Scientist: The problem here is a mixed surface. The target is the DUF5071 domain-containing protein from Lachnospiraceae, and the site is mostly helical: leucines, an isoleucine and a methionine, with glutamates scattered among them and a lysine nearby. A binder has to cover the greasy part without leaving those charges unanswered. The binder is a nanobody.

Target sequence: MLKDIFCMLDEDNDKKTQNKGIEMAKIIQDISPFLQPVEPQFNKNIWHNCAVIICNRSDKQLEAYLDRILEWLQDMNWPGAFLVSERLENFSGELLLPHFLKAIKICLDQADEAWLDNLSLLIKNKELSLMLDETLYKELKVRYNDCWTPKI
Starting nanobody sequence: QVQLVESGGGLVQPGGSLRLSCAASGSIFGFNSMGWYRQAPGKQRELVAHIYGRGGIKYADSVKGRFTISRDNAKNTVYLQMNSLKPEDTAVYYCNEEPSLWELLLLLGGEPETSWGQGTQVTVSS

A model of the two together, with the target as the first chain:
Amino acid sequence: MLKDIFCMLDEDNDKKTQNKGIEMAKIIQDISPFLQPVEPQFNKNIWHNCAVIICNRSDKQLEAYLDRILEWLQDMNWPGAFLVSERLENFSGELLLPHFLKAIKICLDQADEAWLDNLSLLIKNKELSLMLDETLYKELKVRYNDCWTPKI
Amino acid sequence: QVQLVESGGGLVQPGGSLRLSCAASGSIFGFNSMGWYRQAPGKQRELVAHIYGRGGIKYADSVKGRFTISRDNAKNTVYLQMNSLKPEDTAVYYCNEEPSLWELLLLLGGEPETSWGQGTQVTVSS
């Protein structure tokens, strides 16, 4: 079943086939196979539709996978990354906060400026932003303005 | 060092109300996060209410709808309004202040320093 779903999710297929794969994935309880699958035969061609599948799940279903979901934002050119960021914009701030802080600490420890810039997208999450202190919020806001807002 | 002084505890009948205050003084890196915790005899200290630096609030399920946390930044004071008190709310109530999240993220190898008050007794009894 999972192999058949992955074959359908490939963006090289027509949209009817891709949508059938997404519909079939709704019955899969364990979502971990859809988190940026590293399958040589599919490459990244299934990642966008995997992100659609992930983003349709509830906060409760996704909570255990938040660290891996945040890793999807390491490169916003990765298929599905903006879908994931939009999904996290509406995530429970209480559930997201500890994982968000963990990802930021990894960025600081490893000097991963690109991932930190990308994580700044999540200041659009209103509940999360109210849970940050003013210093952390201002740091992320500067990055957000520099990276993600139109220059006028 | 931040100094925290709780007040407003006392003896009250079930269904009654109390307002706890926590006045903060001393050197701090802004007023980031403050919380109220409680410890009943023989039990672990548990979260009651928390107010984050930008105004987000979290309550324990057992107090939602009955307790309200608030903050007056001009007075460096956090309040806990406790309504509809029950005997199971009987405990010593502690205020705490957590260091800035930004400072915690930047610290390497250091222990975060959490400030606690001395506590104020709340007793709910017939």

Colleague: Residues are numbered straight along each chain, not by an antibody scheme. Everything here, structures and outcomes alike, is a computational prediction; no assay stands behind it.

In the starting model, two loops of the nanobody do the work. In CDR2, binder R54 forms a salt bridge with target E134 and K58 forms one with E94, while Y52 lies against L97 and M131. In CDR3, L101, W102 and L105 cover the greasy helices.

Scientist: The first trial joins three substitutions: G53→L/R54→K in CDR2 and L106→F in CDR3. Does G53→L/R54→K/L106→F weaken binding?

Colleague: Yes, it is predicted to, and by a large margin, so the parent sequence stays as it was. In the parent, R54 bonds through its side chain to the backbone of target S129, pairs with E134 and packs against L130, L132, D133 and Y137. G53 and L106 only graze L132 and L108. The variant gives no reliable docked model, so there are no new contacts to compare. Lysine keeps the positive charge, so lost charge is not an obvious culprit, and the three substitutions can't be separated.

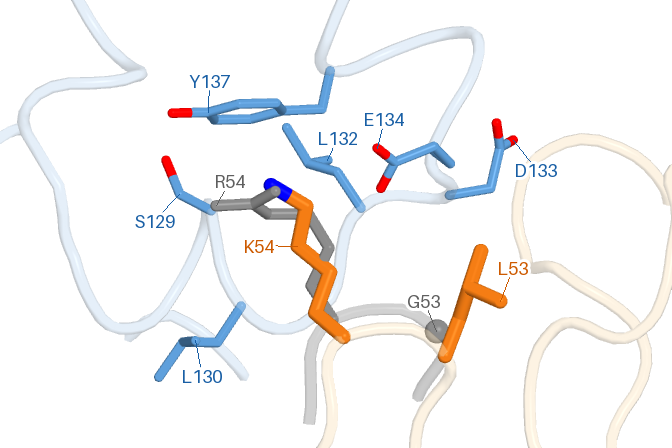
Close-up of R54→K and G53→L, with target residues S129, L130, L132, D133, E134 and Y137 drawn. Only one of the repeated predictions is pictured each time, with dashes for its possible hydrogen bonds; the text goes by what most predictions agree on, which may be fewer bonds.

Scientist: Next, W102→I in CDR3. Could you kindly advise me whether it weakens or strengthens the grip of this binder on the target?

Colleague: Neither; the predicted grip is essentially unchanged, and the parent sequence is kept. That is surprising from the contacts. W102 packs on target L108, T135, L136 and E139, and its backbone hydrogen-bonds to D133. I102 keeps only the packing on T135. Perhaps it is enough that isoleucine is still greasy, but the contact list alone would have suggested a loss.

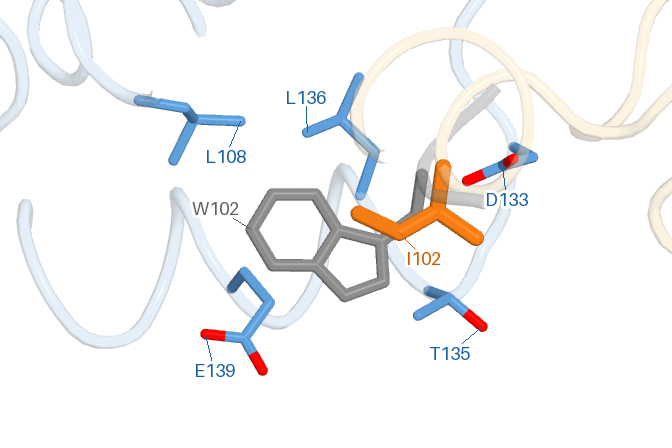
Close-up of W102→I, with target residues L108, D133, T135, L136 and E139 drawn.

Scientist: Further along CDR3, could I trouble you to assess whether L107→S turns this binder into a better or a worse binder?

Colleague: A better binder, by prediction, so S107 is carried forward. L107 merely brushes target K105, whereas S107 hydrogen-bonds to it. A small polar side chain probably suits a charged lysine better than a greasy one does. The gain comes despite some losses: Y52 no longer packs on L97, binder L101 on D133, or W102 on L108.

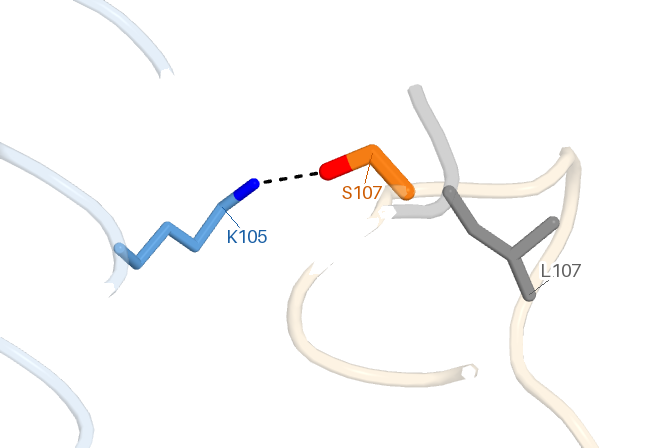
Close-up of L107→S, with target residue K105 drawn.

Scientist: Now three together, one in each CDR: F31→G/Y52→W/L101→Y. Would you expect them to destabilise the binder–target complex?

Colleague: No, the complex is likely stabilised, and all three are carried forward. F31 had only slight contact with target D133 and E134, and G31 has nothing steady. W52 packs on M131, just as Y52 did. Binder L101 packed on target L101, L132 and L136; Y101 packs on L97 and L101 instead, and the backbone hydrogen bond to D133 survives. Nearby, S100 now packs on D133. A large aromatic ring at 101 plausibly suits this greasy surface, but the substitutions came as a set, so none can claim the gain.

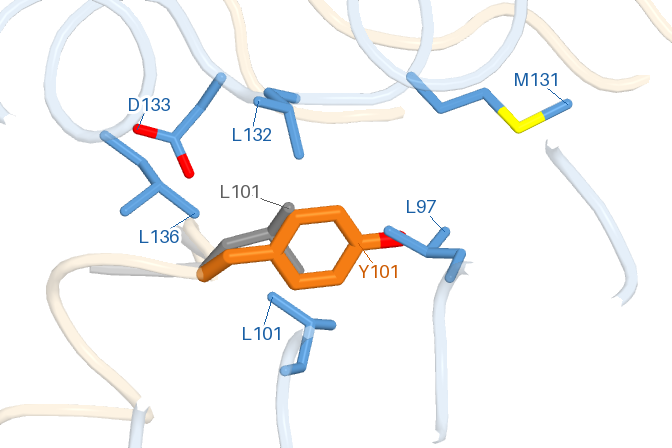
Close-up of L101→Y, with target residues L97, L101, M131, L132, D133 and L136 drawn.

Scientist: Back to CDR2. Can the G56→Y variant out-bind the parent sequence?

Colleague: Yes, it is predicted to, and Y56 is carried forward. G56 offers only its backbone, paired by a hydrogen bond with the backbone of target L130. Y56 keeps that pairing, adds a hydrogen bond to E94, and packs on E94, E127, L130 and M131. Tyrosine probably fits because it is both a broad ring and a hydrogen-bonding group, at a spot where greasy and acidic residues meet. One contact goes: S107 no longer bonds to K105. So that bond, whatever it added earlier, doesn't seem essential.

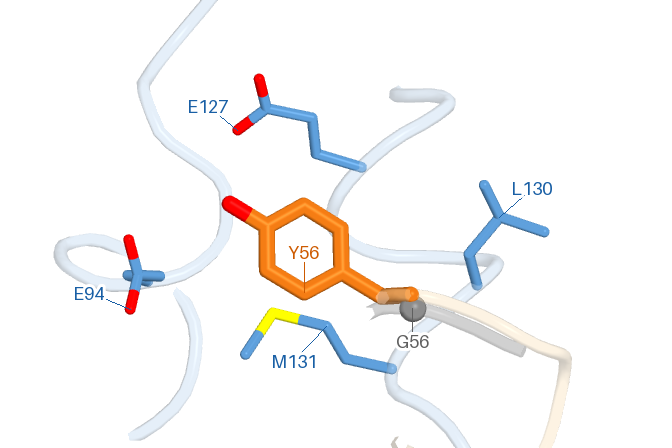
Close-up of G56→Y, with target residues E94, E127, L130 and M131 drawn.

Scientist: The next trial returns to position 54, this time alone. Does R54→M weaken binding?

Colleague: Yes, it plainly does in the prediction, and R54 stays. M54 still packs on target S129, L130, E134 and Y137, and its backbone still pairs with L130 and L132. What disappears is the salt bridge with E134, the side-chain hydrogen bond to the backbone of S129, and the packing on L132 and D133. Methionine has length but no charge, which is the likely cost beside a glutamate.

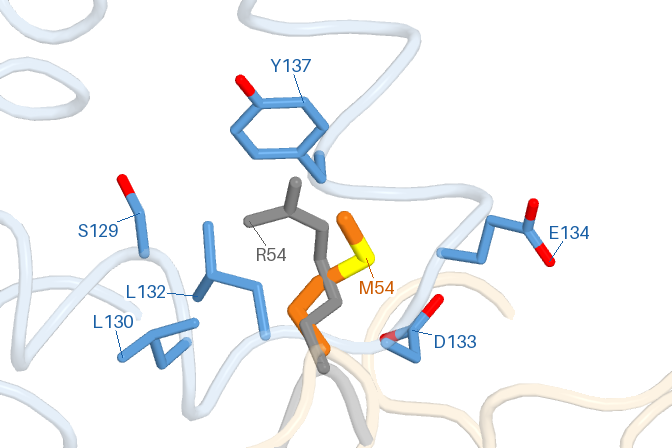
Close-up of R54→M, with target residues S129, L130, L132, D133, E134 and Y137 drawn.

Scientist: And R54→G? Could you kindly advise me whether it weakens or strengthens the grip of this binder on the target?

Colleague: It weakens it, and the predicted drop is large; the parent sequence is unchanged. The model no longer settles on a trustworthy way of docking, so the new contacts can't be read. Glycine has no side chain to replace arginine's salt bridge, hydrogen bond or packing, which probably accounts for the result. As this is a single substitution, the loss belongs to position 54.

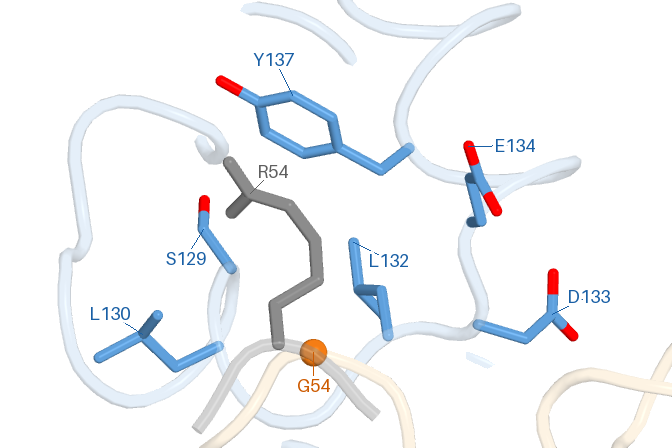
Close-up of R54→G, with target residues S129, L130, L132, D133, E134 and Y137 drawn.

Scientist: Then a triple across both loops, W52→Y/Y56→R/Y101→G. Could I trouble you to assess whether it turns this binder into a better or a worse binder?

Colleague: A much worse binder, by prediction, and none of the three is kept. In the parent, W52 packs on target M131, Y56 bonds to E94 and packs around it, and Y101 packs on L97, L101 and L132. The variant has no dependable docked arrangement. Y101→G strips away a greasy contact, which may hurt, while Y56→R puts a positive charge near two glutamates, which sounds favorable on paper. The trial can't say which substitution does the damage.

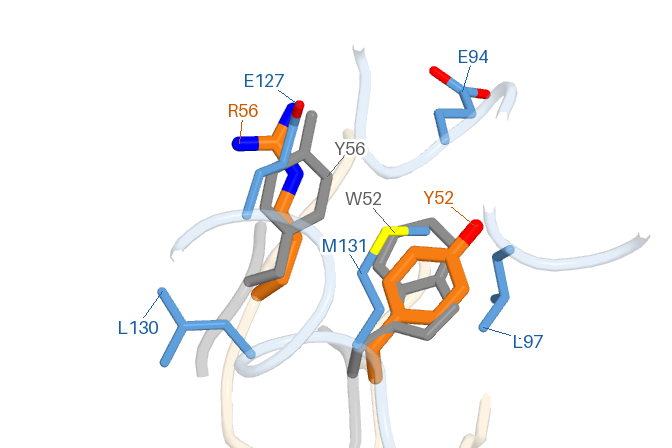
Close-up of Y56→R and W52→Y, with target residues E94, L97, E127, L130 and M131 drawn.

Scientist: Another triple: R54→G/S100→T/L105→H. Would you expect it to destabilise the binder–target complex?

Colleague: Yes, the complex is likely destabilised, and strongly; the parent sequence stands. Again the predicted docking falls apart. S100 had packed on target D133, and L105 on L101, I104, K105 and L136. R54→G alone already carries a large predicted loss, so it could explain this one by itself. What S100→T and L105→H contribute remains unknown.

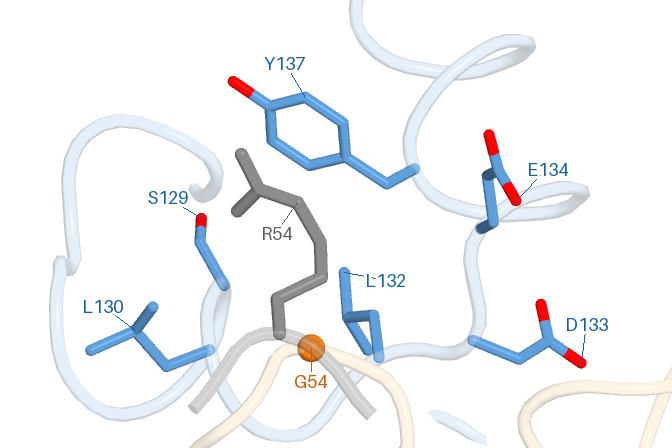
Close-up of R54→G, with target residues S129, L130, L132, D133, E134 and Y137 drawn.

Scientist: Position 105 by itself, then. Can the L105→W variant out-bind the parent sequence?

Colleague: No, it is predicted to fall plainly short, so L105 stays. W105 still packs on target L101, I104 and K105, but exchanges L136 for L108. Around it, S100 gains a hydrogen bond to D133, and W102 packs on I104 and L108. Against that, the CDR2 backbone loses two hydrogen bonds, R54 with L132 and G55 with L130, and Y101 leaves L97. Tryptophan is greasy enough; its extra bulk may be what unsettles the neighbors.

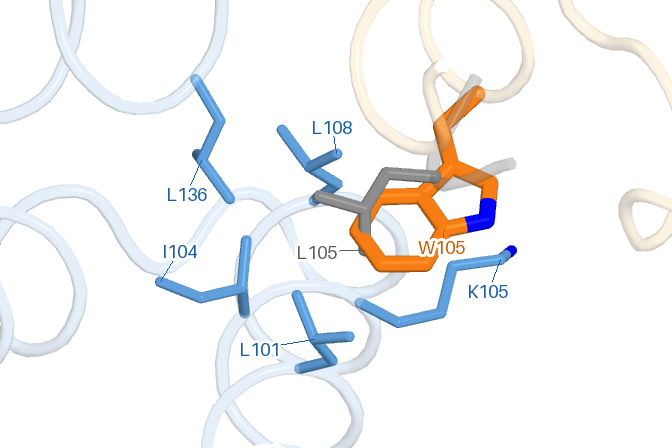
Close-up of L105→W, with target residues L101, I104, K105, L108 and L136 drawn.

Scientist: On the CDR2 side, does W52→T weaken binding?

Colleague: Yes, the prediction is a large loss, and W52 remains. T52 gives up the packing on target M131 and gains a side-chain hydrogen bond to the backbone of L130. S100 also picks up a hydrogen bond to D133. Meanwhile R54 loses its backbone pairing with L130 and L132, and its packing on L132. A small, polar threonine is probably a poor stand-in for an aromatic ring against methionine.

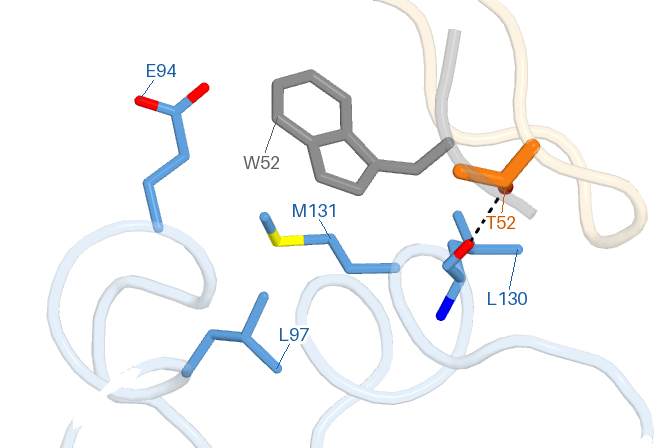
Close-up of W52→T, with target residues E94, L97, L130 and M131 drawn.

Scientist: Position 102 comes up again, with W102→N. Could you kindly advise me whether it weakens or strengthens the grip of this binder on the target?

Colleague: It weakens it, by a large predicted margin, and W102 is retained. N102 keeps just a light touch on target T135; the packing on L136 and E139 and the backbone hydrogen bond to D133 all go. Y101 shifts from L97 and L101 to T135 and L136, W52 reaches L97, and S100 leaves D133. Isoleucine held level here in an earlier parent sequence, so the likely trouble is asparagine's polarity on a greasy patch, not simply the loss of the ring.

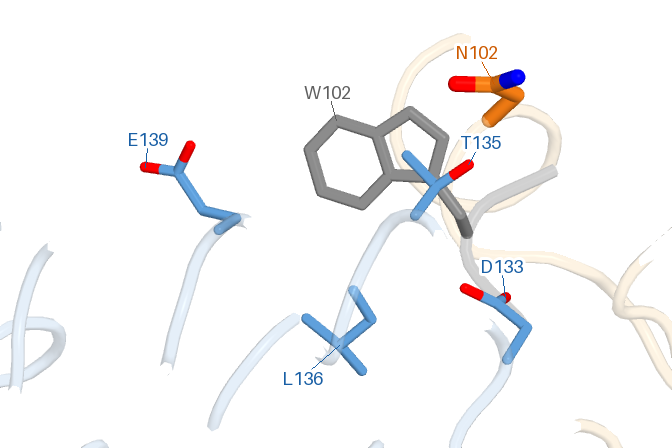
Close-up of W102→N, with target residues D133, T135, L136 and E139 drawn.

Scientist: The next trial combines R54→M/K58→Y/L105→F. Could I trouble you to assess whether it turns this binder into a better or a worse binder?

Colleague: A far worse binder, by prediction; nothing is carried forward. M54 again lacks the salt bridge with target E134 and the bond to S129. K58 had paired with E94 and packed on it, while Y58 finds no lasting contact. F105 holds L101, I104 and K105 but takes L108 in place of L136. W102 gains L108, and Y101 loses L97. Removing two positive charges that face glutamates is a likely cause. R54→M is harmful alone, but how the remaining loss divides between K58→Y and L105→F is open.

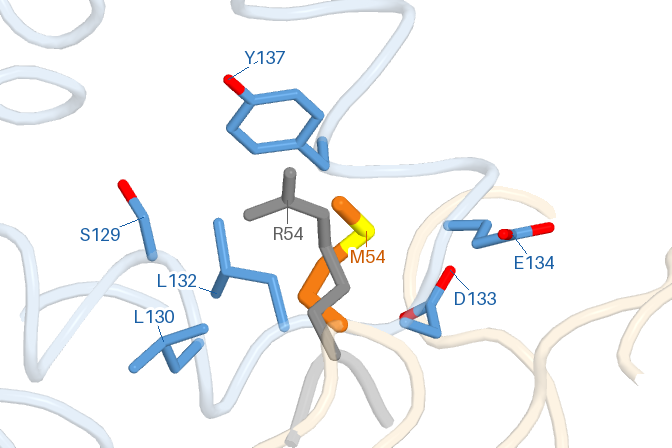
Close-up of R54→M, with target residues S129, L130, L132, D133, E134 and Y137 drawn.

Scientist: Now W52→Y/L106→I/G109→D, one substitution in CDR2 and two in CDR3. Would you expect it to destabilise the binder–target complex?

Colleague: No, the complex is likely stabilised, and all three are carried forward. The contacts don't explain why. Y52 packs on target M131 just as W52 did, and positions 106 and 109 have no steady contact before or after. The safest reading is that either aromatic serves at 52; the source of the gain is unresolved.

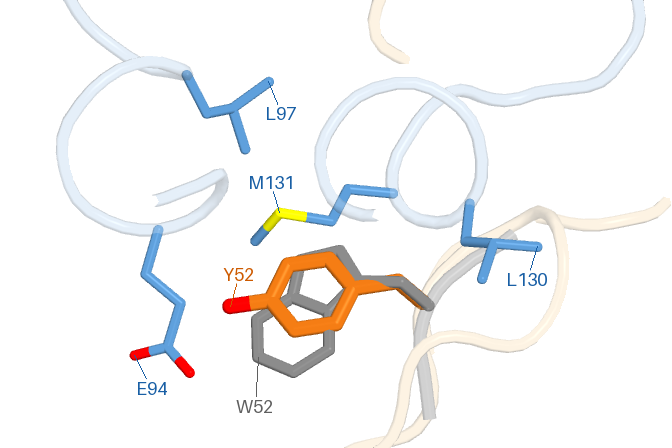
Close-up of W52→Y, with target residues E94, L97, L130 and M131 drawn.

Scientist: With that as the parent sequence, can the G31→I/G53→L/L105→V variant out-bind it?

Colleague: No, it is predicted to fall far short, so all three are dropped. V105 keeps only target K105, losing L101, I104, L136 and a backbone hydrogen bond to K105. I31 and L53 make little or no contact. N32 gains a hydrogen bond to the backbone of M131 and packs on D133, and S100 bonds to D133, but R54 loses its backbone pairing with L130 and L132. Valine is shorter than leucine, which may explain the thinner packing at 105, though the other two substitutions could share the blame.

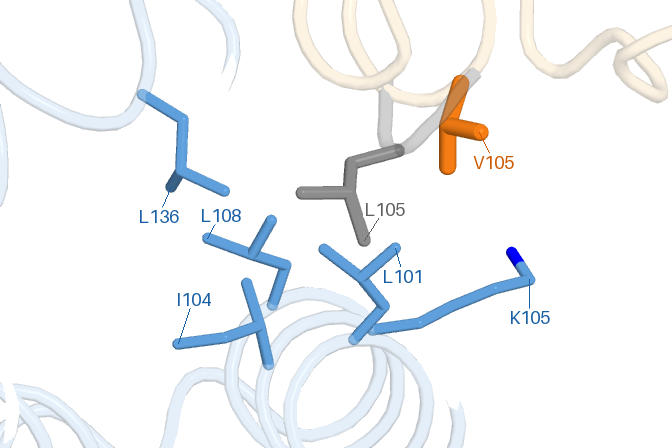
Close-up of L105→V, with target residues L101, I104, K105, L108 and L136 drawn.

Scientist: A very small change next, in CDR2. Does G55→A weaken binding?

Colleague: Yes, and the predicted loss is large for one added methyl group; G55 stays. A55 even keeps the backbone hydrogen bond with target L130. The changes are around it: Y52 leaves M131, R54 leaves L130, and S100 trades its packing on D133 for a hydrogen bond. Y101 gains P98 and W102 gains L101. Perhaps there is simply no room for a side chain at 55, but the contacts only hint at that.

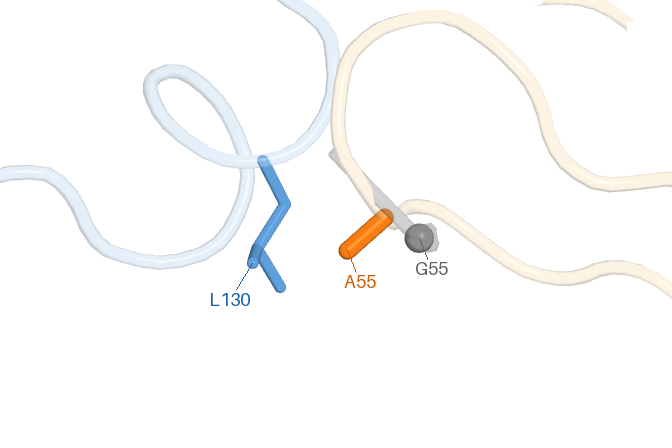
Close-up of G55→A, with target residue L130 drawn.

Scientist: For Y52→P, could you kindly advise me whether it weakens or strengthens the grip of this binder on the target?

Colleague: It weakens it, again by a large predicted margin, and Y52 is kept. No believable docked model emerges, so only the old contact, packing on target M131, can be described. Proline lacks the aromatic ring, the feature shared by the two residues that served here, and that is the likeliest reason.

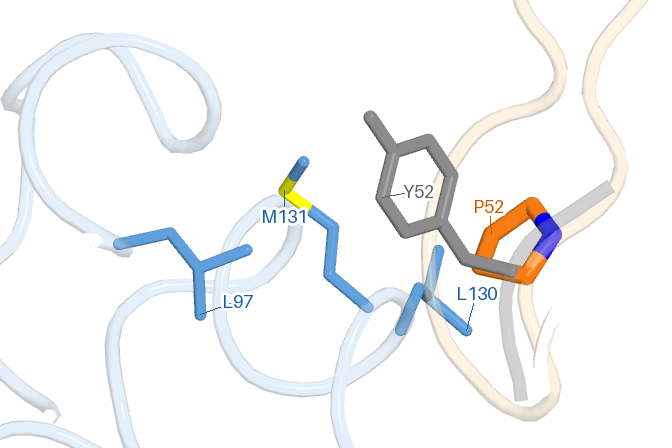
Close-up of Y52→P, the variant laid onto the earlier design's pose, with target residues L97, L130 and M131 drawn.

Scientist: And Y56→D? Could I trouble you to assess whether it turns this binder into a better or a worse binder?

Colleague: A far worse binder, by prediction, so Y56 stays. D56 keeps the backbone hydrogen bond with target L130 and the packing on L130 and M131. It loses the hydrogen bond to E94 and the packing on E94 and E127, and now sits close to E127 with the same negative charge. Repulsion between the two is the probable cost.

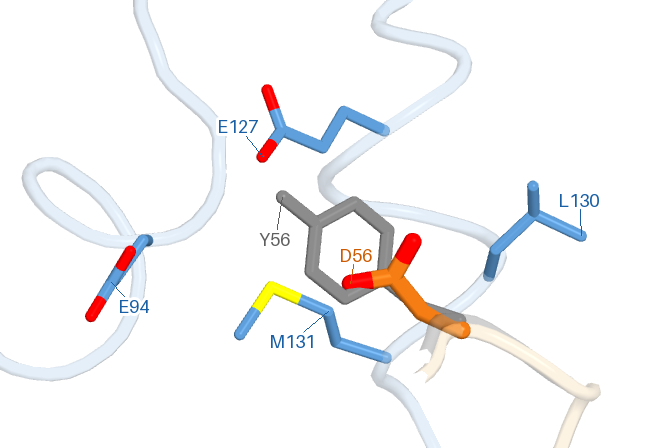
Close-up of Y56→D, with target residues E94, E127, L130 and M131 drawn.

Scientist: Which sequence comes out best overall, and how does it differ from the start?

Colleague: The one set by W52→Y/L106→I/G109→D, which is predicted to bind far better than the start. Its net changes are F31→G, G56→Y, L101→Y, L106→I, L107→S and G109→D; position 52 went to tryptophan and came back to tyrosine.

Best design: QVQLVESGGGLVQPGGSLRLSCAASGSIFGGNSMGWYRQAPGKQRELVAHIYGRGYIKYADSVKGRFTISRDNAKNTVYLQMNSLKPEDTAVYYCNEEPSYWELLISLDGEPETSWGQGTQVTVSS

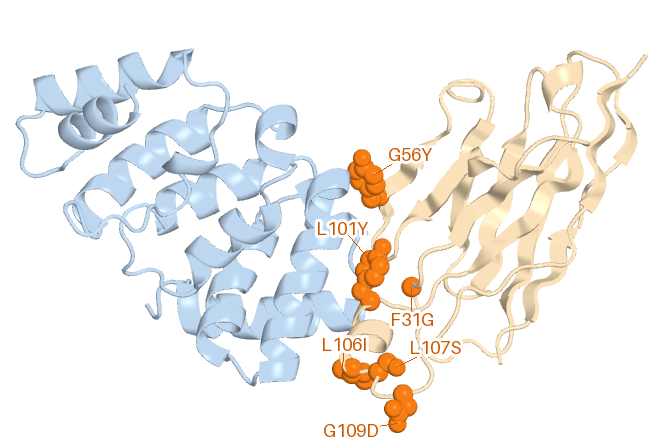
The whole final complex, target in pale blue and binder in pale orange, with the side chains that differ from the start as orange spheres.

Scientist: So what does this target want from a binder?

Colleague: The predictions favor a positive, hydrogen-bonding CDR2 beside a greasy CDR3. Arginine at 54 is the clearest need: it answers E134 and reaches S129, and methionine and glycine each cost binding on their own. Keep K58 opposite E94, though its removal was only seen in company. At 52, use an aromatic for M131; threonine and proline fail. At 56, tyrosine serves E94, E127 and M131 together, and a negative charge there should be avoided. Leave 55 as glycine. Leucine at 53 appears only in losing combinations, so caution is sensible there too.

In CDR3, 102 should stay greasy over T135 and L136: tryptophan or isoleucine, not asparagine. Leucine is the best choice seen at 105, against L101, I104 and L136; tryptophan alone is worse, and the other replacements failed only in combinations. Tyrosine at 101 and glycine at 31 arrived in a winning set, so their separate worth is unproven. Serine at 107 helped alone, even though its bond to K105 later vanished. The gain that came with the changes at 52, 106 and 109 still lacks an explanation.